Client: The target is the DNA mismatch repair protein MutT from Lactobacillus.

Target sequence: MKLGQKMRARIVIYNENINSILLIHRIKNKRDYWVIPGGGAQNSETPCQTAIREINEELQMKFKVNDISYIFDINEKERQKIYFAKTDSIYTPNISGEEAMRSSNNNIYIPTWINITILDKINLQPKEALKKLENFCLERTN

Starting minibinder: SIIFILKLIKSPIFSVINQQQGELIQLSEFYVEVNDKGGKKGDKSDEIKKKYLEIYKEIQFLLKIIAILNKKKKKIKKKIKKKKN

Computed backbone of the complex, before any changes:
């Protein structure tokens, strides 16, 4: 059995009612950056299973396999499979913004809806994600 | 028409959301700078967090308003299609 493979999977969660995707704003160890929600595989998960599990754990949003579609890979530093899902609901974090901004932790994690027209104004990581997301969003507006 | 009026209401709300998202991004960068200067600067760091949370809550409220308006637009469009059948 192969353990410890660094496979990551993420979901671009889009709400067309607000023309926005749900991203994670991270402030960690003096770094301010944004990431697509997701994470690393556990055990023998498929990338699809990983993405669904991570979103449920981090955001309490439940997607099924048929709710998400593969869109592209990101290969910068680590291999990541990126999926896409639509939602009609506005995510409201279970924790208040107060808990996310705790002064004693210096490690901030805030799920935030970001309008796709300002993706180039945030430090989205990895940088390969920004280019591929912009191309994907252009295709959807047509 | 009602659909046109919904567009007129949404445009300024969306503009405010975009402006406030920019301010939120700037405040997070300033928060990192204040904490990076070493040591605990309790009053300034707490004020930045408080303002960040206020703007964050306002953005979420405005996004909910936009979502409500867009759902009403979808319902109106469905009613128009039904009448043509």
């Amino acid at each position: 059995m192969k353990l410890g493979q660094k496979m990551r999977a993420r979901i671009v969660i889009y709400n067309e009612n607000i023309n926005s995707i749900l991203l994670i704003h991270r402030i960690k160890n003096k770094r301010d950056y944004w990431v697509i929600p997701g994470g690393g595989a556990q055990n023998s998960e498929t990338p699809c299973q990983t993405a669904i599990r991570e979103i449920n754990e981090e955001l309490q949003m439940k997607f099924k396999v048929n709710d998400i579609s593969y869109i592209f890979d990101i290969n910068e530093k680590e291999r990541q499979k990126i999926y896409f899902a639509k939602t009609d609901s506005i995510y409201t974090p279970n924790i208040s913004g107060e808990e996310a901004m705790r002064s004693s932790n210096n490690n901030i994690y805030i799920p935030t809806w970001i309008n796709i027209t300002i993706l180039d104004k945030i430090n989205l990581q990895p940088k390969e994600a920004l280019k591929k997301l912009e191309n994907f969003c252009l295709e959807r507006t047509n | 028409s009602i659909i046109f009026i919904l567009k007129l209401i949404k445009s300024p709300i969306f503009s405010v959301i975009n402006q406030q998202q920019g301010e939120l991004i700037q405040l997070s960068e300033f928060y990192v700078e204040v904490n990076d200067k070493g040591g605990k600067k309790g009053d300034k760091s707490d004020e930045i967090k408080k303002k960040y949370l206020e703007i964050y809550k306002e953005i979420q409220f405005l996004l909910k308003i936009i979502a409500i308006l867009n759902k009403k637009k979808k319902k109106i469009k469905k009613k128009i299609k039904k009448k043509k059948n």

All structures and binding outcomes here are computed, not measured. How does the mutant with binder swaps D36Y and L53Y fare?

Consultant: It underperforms the starting design in silico. Each helix gains an aromatic ring, but neither design docks convincingly, so there are no reliable contacts to explain the drop.

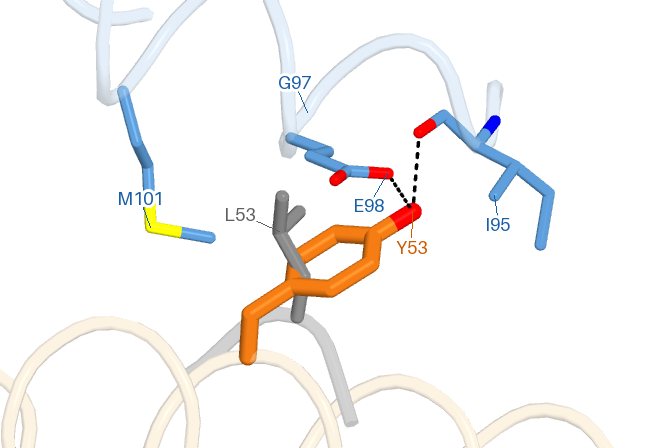
L53Y near the target's Ile95, Gly97, Glu98 and Met101, with the old side chain gray, the new one orange and target residues blue. In every panel, a dashed line is a polar contact in that particular model; the description keeps to bonds found in a majority of the models.

Client: What about V32L with N70H?

Consultant: The ranking is essentially unchanged. The binder's placement remains uncertain, and the starting design is still the baseline.

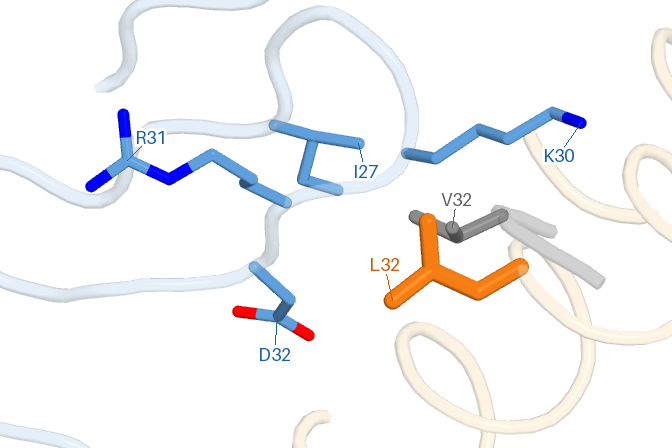
V32L beside the target's Ile27, Lys30, Arg31 and Asp32.

Client: And Q21V with N70Y?

Consultant: The predicted effect is positive, and a credible binding mode emerges. On the binder's first helix, Val21 rests against the target's Ile114 and Ile118; on the second, Tyr70 meets the target's Asn17. A greasy valine plausibly suits those isoleucines more than polar glutamine does, though neither swap can take sole credit. Both enter the baseline.

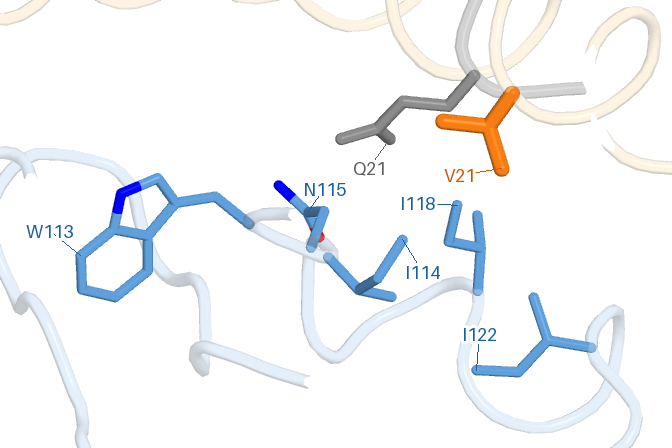
Q21V with the target's Trp113, Ile114, Asn115, Ile118 and Ile122.

Client: What does G22F do?

Consultant: It outperforms the baseline in silico and is kept. The binder's Gly22 makes no lasting contact, whereas Phe22 lies against the target's Ile118 and Lys121, probably extending the hydrophobic patch beside Val21. Elsewhere, binder Leu53 reaches target Gly97, while binder Lys57 loses its salt bridge to target Glu98.

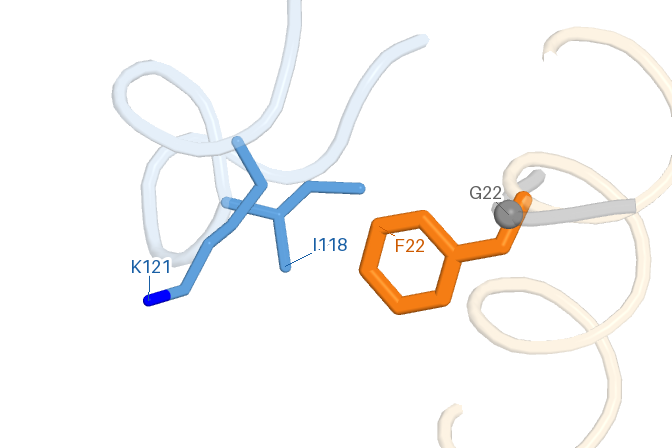
G22F next to the target's Ile118 and Lys121.

Client: How about F14N?

Consultant: The predicted effect is neutral, so the baseline stands. The binder's Phe14 leans on the target's Ile18, while Asn14 only grazes target Asn115. The Lys57 salt bridge returns, and one between binder Lys74 and target Asp88 goes. The ring seems dispensable.

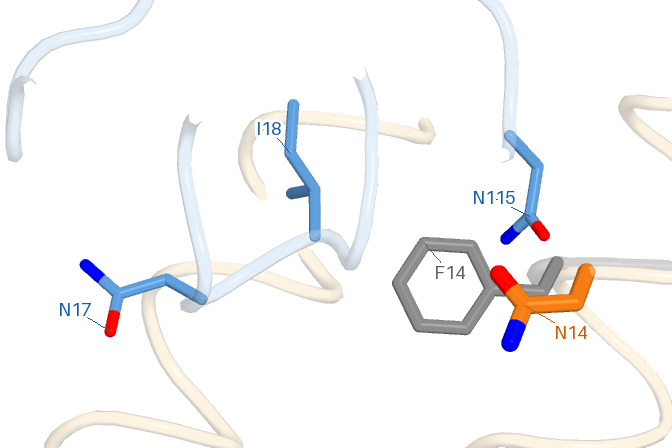
F14N near the target's Asn17, Ile18 and Asn115.

Client: What happens with Y56H, on the second helix?

Consultant: This mutant ranks better and becomes the baseline. Like the tyrosine, His56 touches the target's Ile110 and hydrogen-bonds to the backbone of its Pro111. It also turns simple contact with target Thr112 into a hydrogen bond, suggesting that a compact polar ring suits this strand. Binder Lys64 now meets target Ile90, and binder Glu29 no longer has a like-charge encounter with target Asp32, although the Lys74 salt bridge to Asp88 is lost.

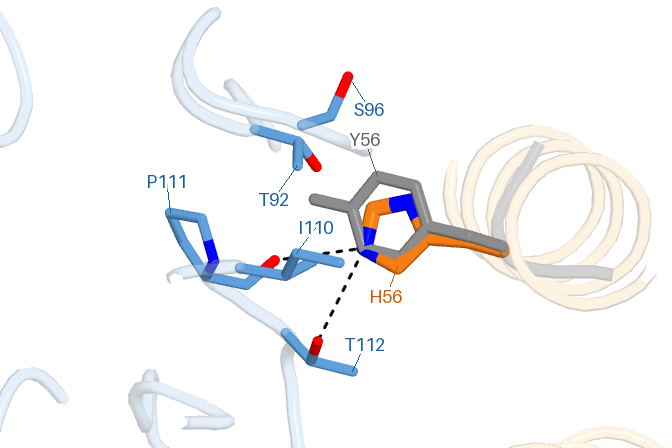
Y56H among the target's Thr92, Ser96, Ile110, Pro111 and Thr112.

Client: And V32L on its own?

Consultant: It ranks about level and is not kept. The binder's Val32 touches the target's Lys30, and the longer leucine also reaches target Ile27 and Asp32, with no predicted benefit.

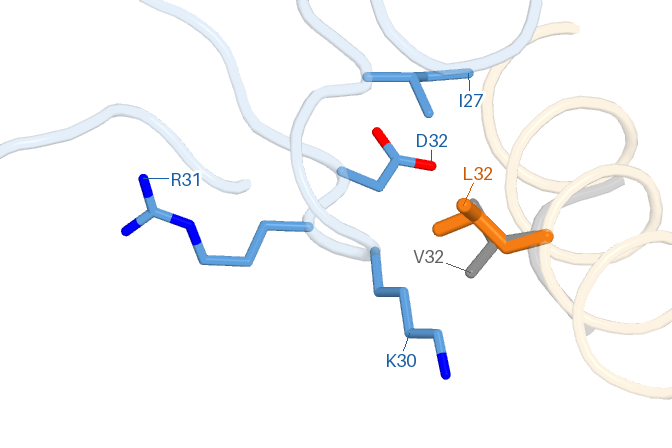
V32L alongside the target's Ile27, Lys30, Arg31 and Asp32.

Client: What about Q60A with I66V?

Consultant: The predicted effect is strongly negative. Val66 keeps the isoleucine's contact with the target's Ile18, but Ala60 hardly reaches the target's Thr92, where glutamine rests. The binder shifts: despite new contacts with target Ile95 and Ile108, His56 loses its bond to Pro111, Lys64 leaves Ile90, and Glu29 again approaches the like-charged Asp32. Shortening position 60 may remove a support, but the swaps can't be separated.

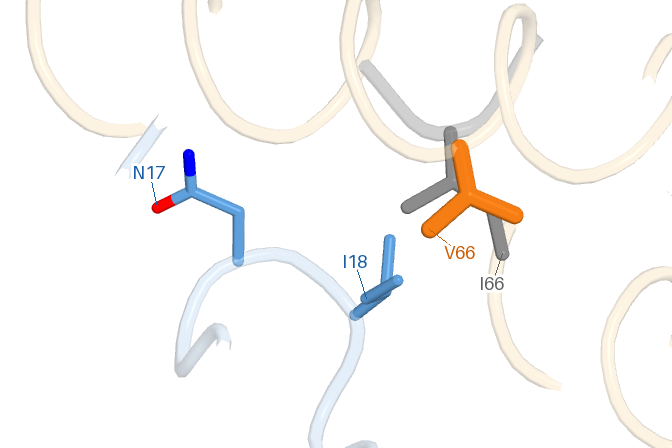
I66V near the target's Asn17 and Ile18.

Client: How do Y52T and Q60L fare together?

Consultant: They rank far worse, and the binder no longer docks reliably. In the baseline, its Tyr52 hydrogen-bonds to the target's His25 and nestles against that residue and Ile110. Threonine is probably too short to do the same, while leucine removes the polar group beside target Thr92. Either could contribute.

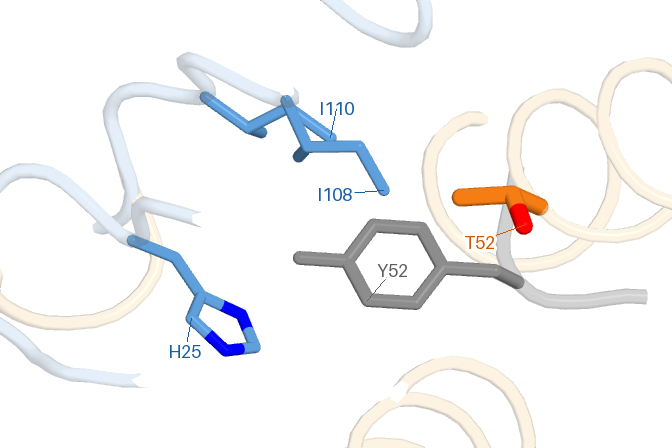
Y52T laid onto the earlier design's pose, with the target's His25, Ile108 and Ile110.

Client: And F22V with Y70V?

Consultant: The ranking hardly moves, and the baseline stays. Val22 gives up the phenylalanine's contacts with the target's Ile118 and Lys121. Val70 still touches the target's Asn17, which gains a hydrogen bond from binder Lys74. That may compensate, or the rings may matter little in this design.

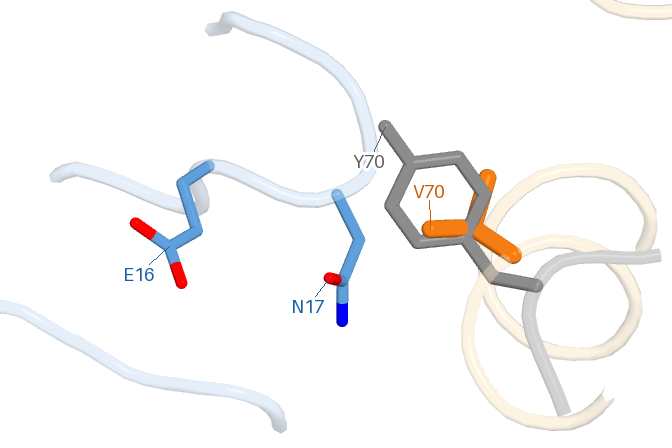
Y70V beside the target's Glu16 and Asn17.

Client: What comes of K40G, L53N and L63N?

Consultant: Together they outperform the baseline in silico, and all are carried forward. Gly40, in the binder's loop, brushes the target's Asn105, where lysine has no steady partner. Asn53 only skims target Gly97 and Met101, whereas leucine sits against Gly97. Asn63 keeps target Ile18 but loses Trp113. These mostly lighter contacts don't explain the gain.

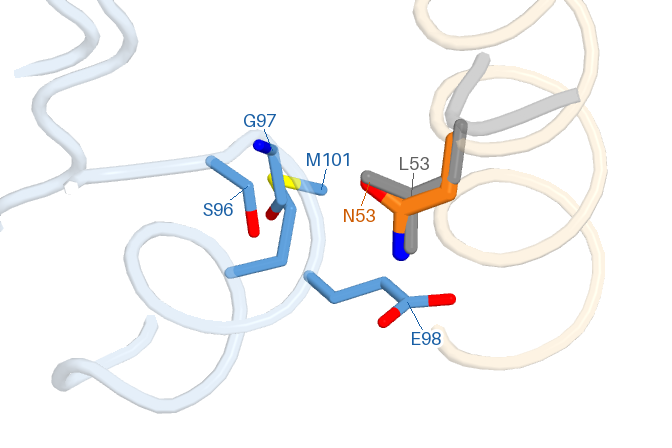
L53N with the target's Ser96, Gly97, Glu98 and Met101.

Client: What about K49H?

Consultant: It ranks worse. The binder's Lys49 lies along the target's Met101 and hydrogen-bonds to its Asn105. Histidine keeps Met101 and adds target Arg102, but loses that bond. Lysine's long, flexible reach seems the better fit, even though the mutant gains a salt bridge from binder Asp46 to Arg102.

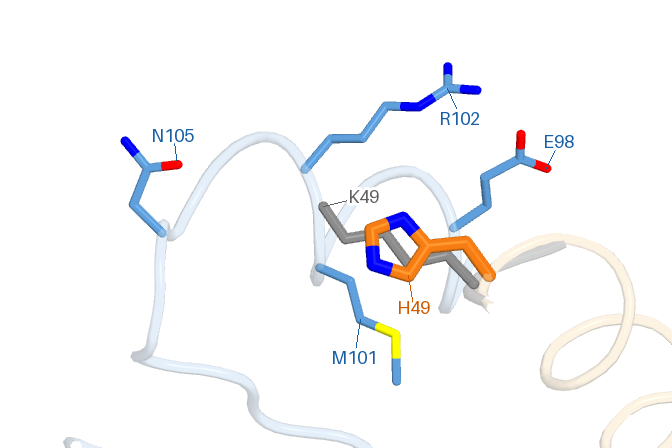
K49H near the target's Glu98, Met101, Arg102 and Asn105.

Client: And I3L with F14E?

Consultant: The predicted effect is positive, so both join the baseline. Position 3 has no stable target contact either way, and Glu14 drops the phenylalanine's contacts with target Ile18 and Asn19. Any benefit looks indirect: binder Asn53 hydrogen-bonds to the backbone of target Met101, His56 reaches target Ala100, and Tyr70 hydrogen-bonds to target Glu16, which loses a salt bridge with binder Lys74.

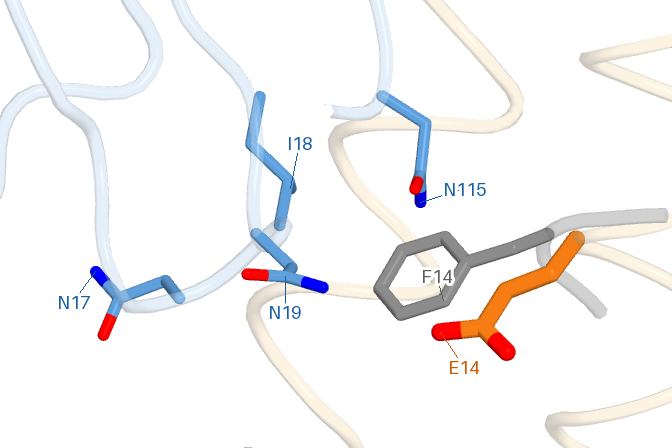
F14E with the target's Asn17, Ile18, Asn19 and Asn115.

Client: How does Q60E do alone?

Consultant: It ties with the baseline in silico and is left out. Glutamate, similar in size to glutamine, stays against the target's Thr92 and adds a hydrogen bond to it. Losing the binder's Asn53 bond to Met101 and His56 contact with Ala100 may offset that.

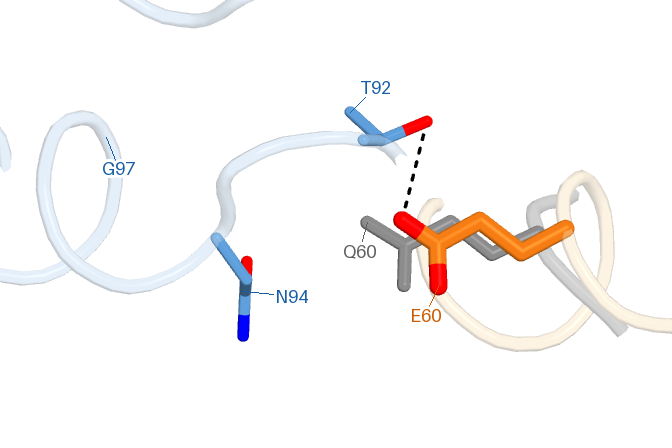
Q60E near the target's Thr92, Asn94 and Gly97.

Client: What about Q26A, V32L and K64A?

Consultant: The predicted effect is negligible, and none is kept. Position 26 has no steady partner before or after. Leu32 extends beyond the target's Lys30 to its Ile27, Arg31 and Asp32, while Ala64 nearly loses lysine's contact with target Ile90. Binder Glu29 loses a backbone hydrogen bond with target Asp32, and the same Asn53 and His56 contacts go. Gains and losses may cancel.

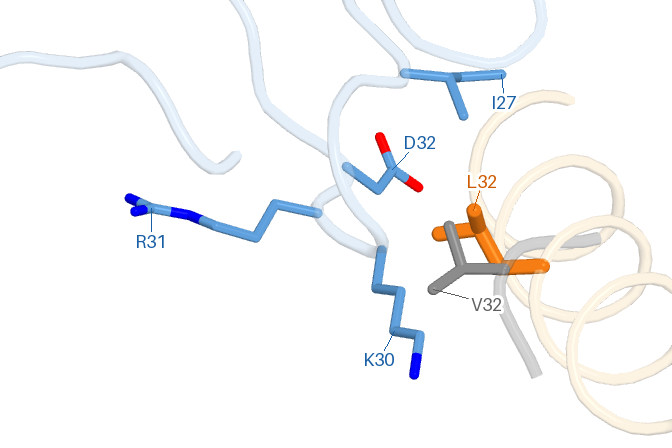
V32L with the target's Ile27, Lys30, Arg31 and Asp32.

Client: And Y52T with Q60E?

Consultant: This mutant underperforms in silico. The binder's Tyr52 touches the target's His25, Met101 and Ile110 and hydrogen-bonds to His25; threonine retains only Met101. Glu60 now just skims target Thr92 and Ile90. The same Glu29, Asn53 and His56 contacts disappear, though binder Lys74 regains its salt bridge with Glu16. Since Q60E alone is neutral, losing the tyrosine is the likely cause.

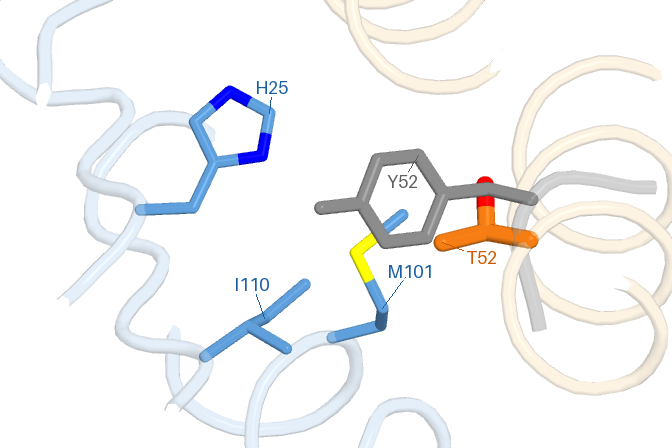
Y52T beside the target's His25, Met101 and Ile110.

Client: Which design is best overall?

Consultant: The one carrying I3L, F14E, Q21V, G22F, K40G, L53N, Y56H, L63N and N70Y. It ranks far better than the start, with a confidently predicted interface.

Final sequence: SILFILKLIKSPIESVINQQVFELIQLSEFYVEVNDKGGGKGDKSDEIKKKYNEIHKEIQFLNKIIAILYKKKKKIKKKIKKKKN

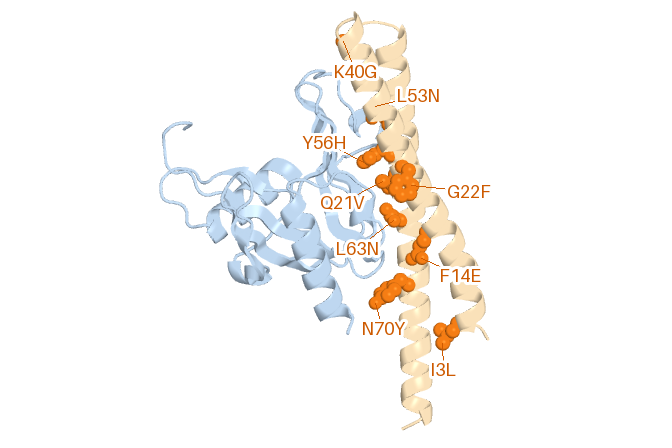
The final complex, with the target pale blue, the binder pale orange and side chains that differ from the start as orange spheres.

Client: So what does this target want from a binder?

Consultant: On the binder's second helix, the predictions favor Tyr52, a large ring that hydrogen-bonds to the target's His25, and His56, a compact ring bonding to target Pro111 and Thr112. They also favor a long lysine at 49 beside target Met101, and glutamine or glutamate at 60 against target Thr92.

On the first helix, they favor hydrophobic side chains: Val21, Phe22 and Ile25 cover the target's Ile114, Ile118, Ile122 and Trp34, although Phe22 appears replaceable in at least one combination. Binder Asp36 adds a salt bridge to target Lys30. Positions 14, 53 and 63 tolerate polar residues, and enlarging Val32 brings no predicted gain.

Avoid threonine at 52 and histidine at 49, and be wary of alanine or leucine at 60, both of which appear only in paired swaps that rank far worse.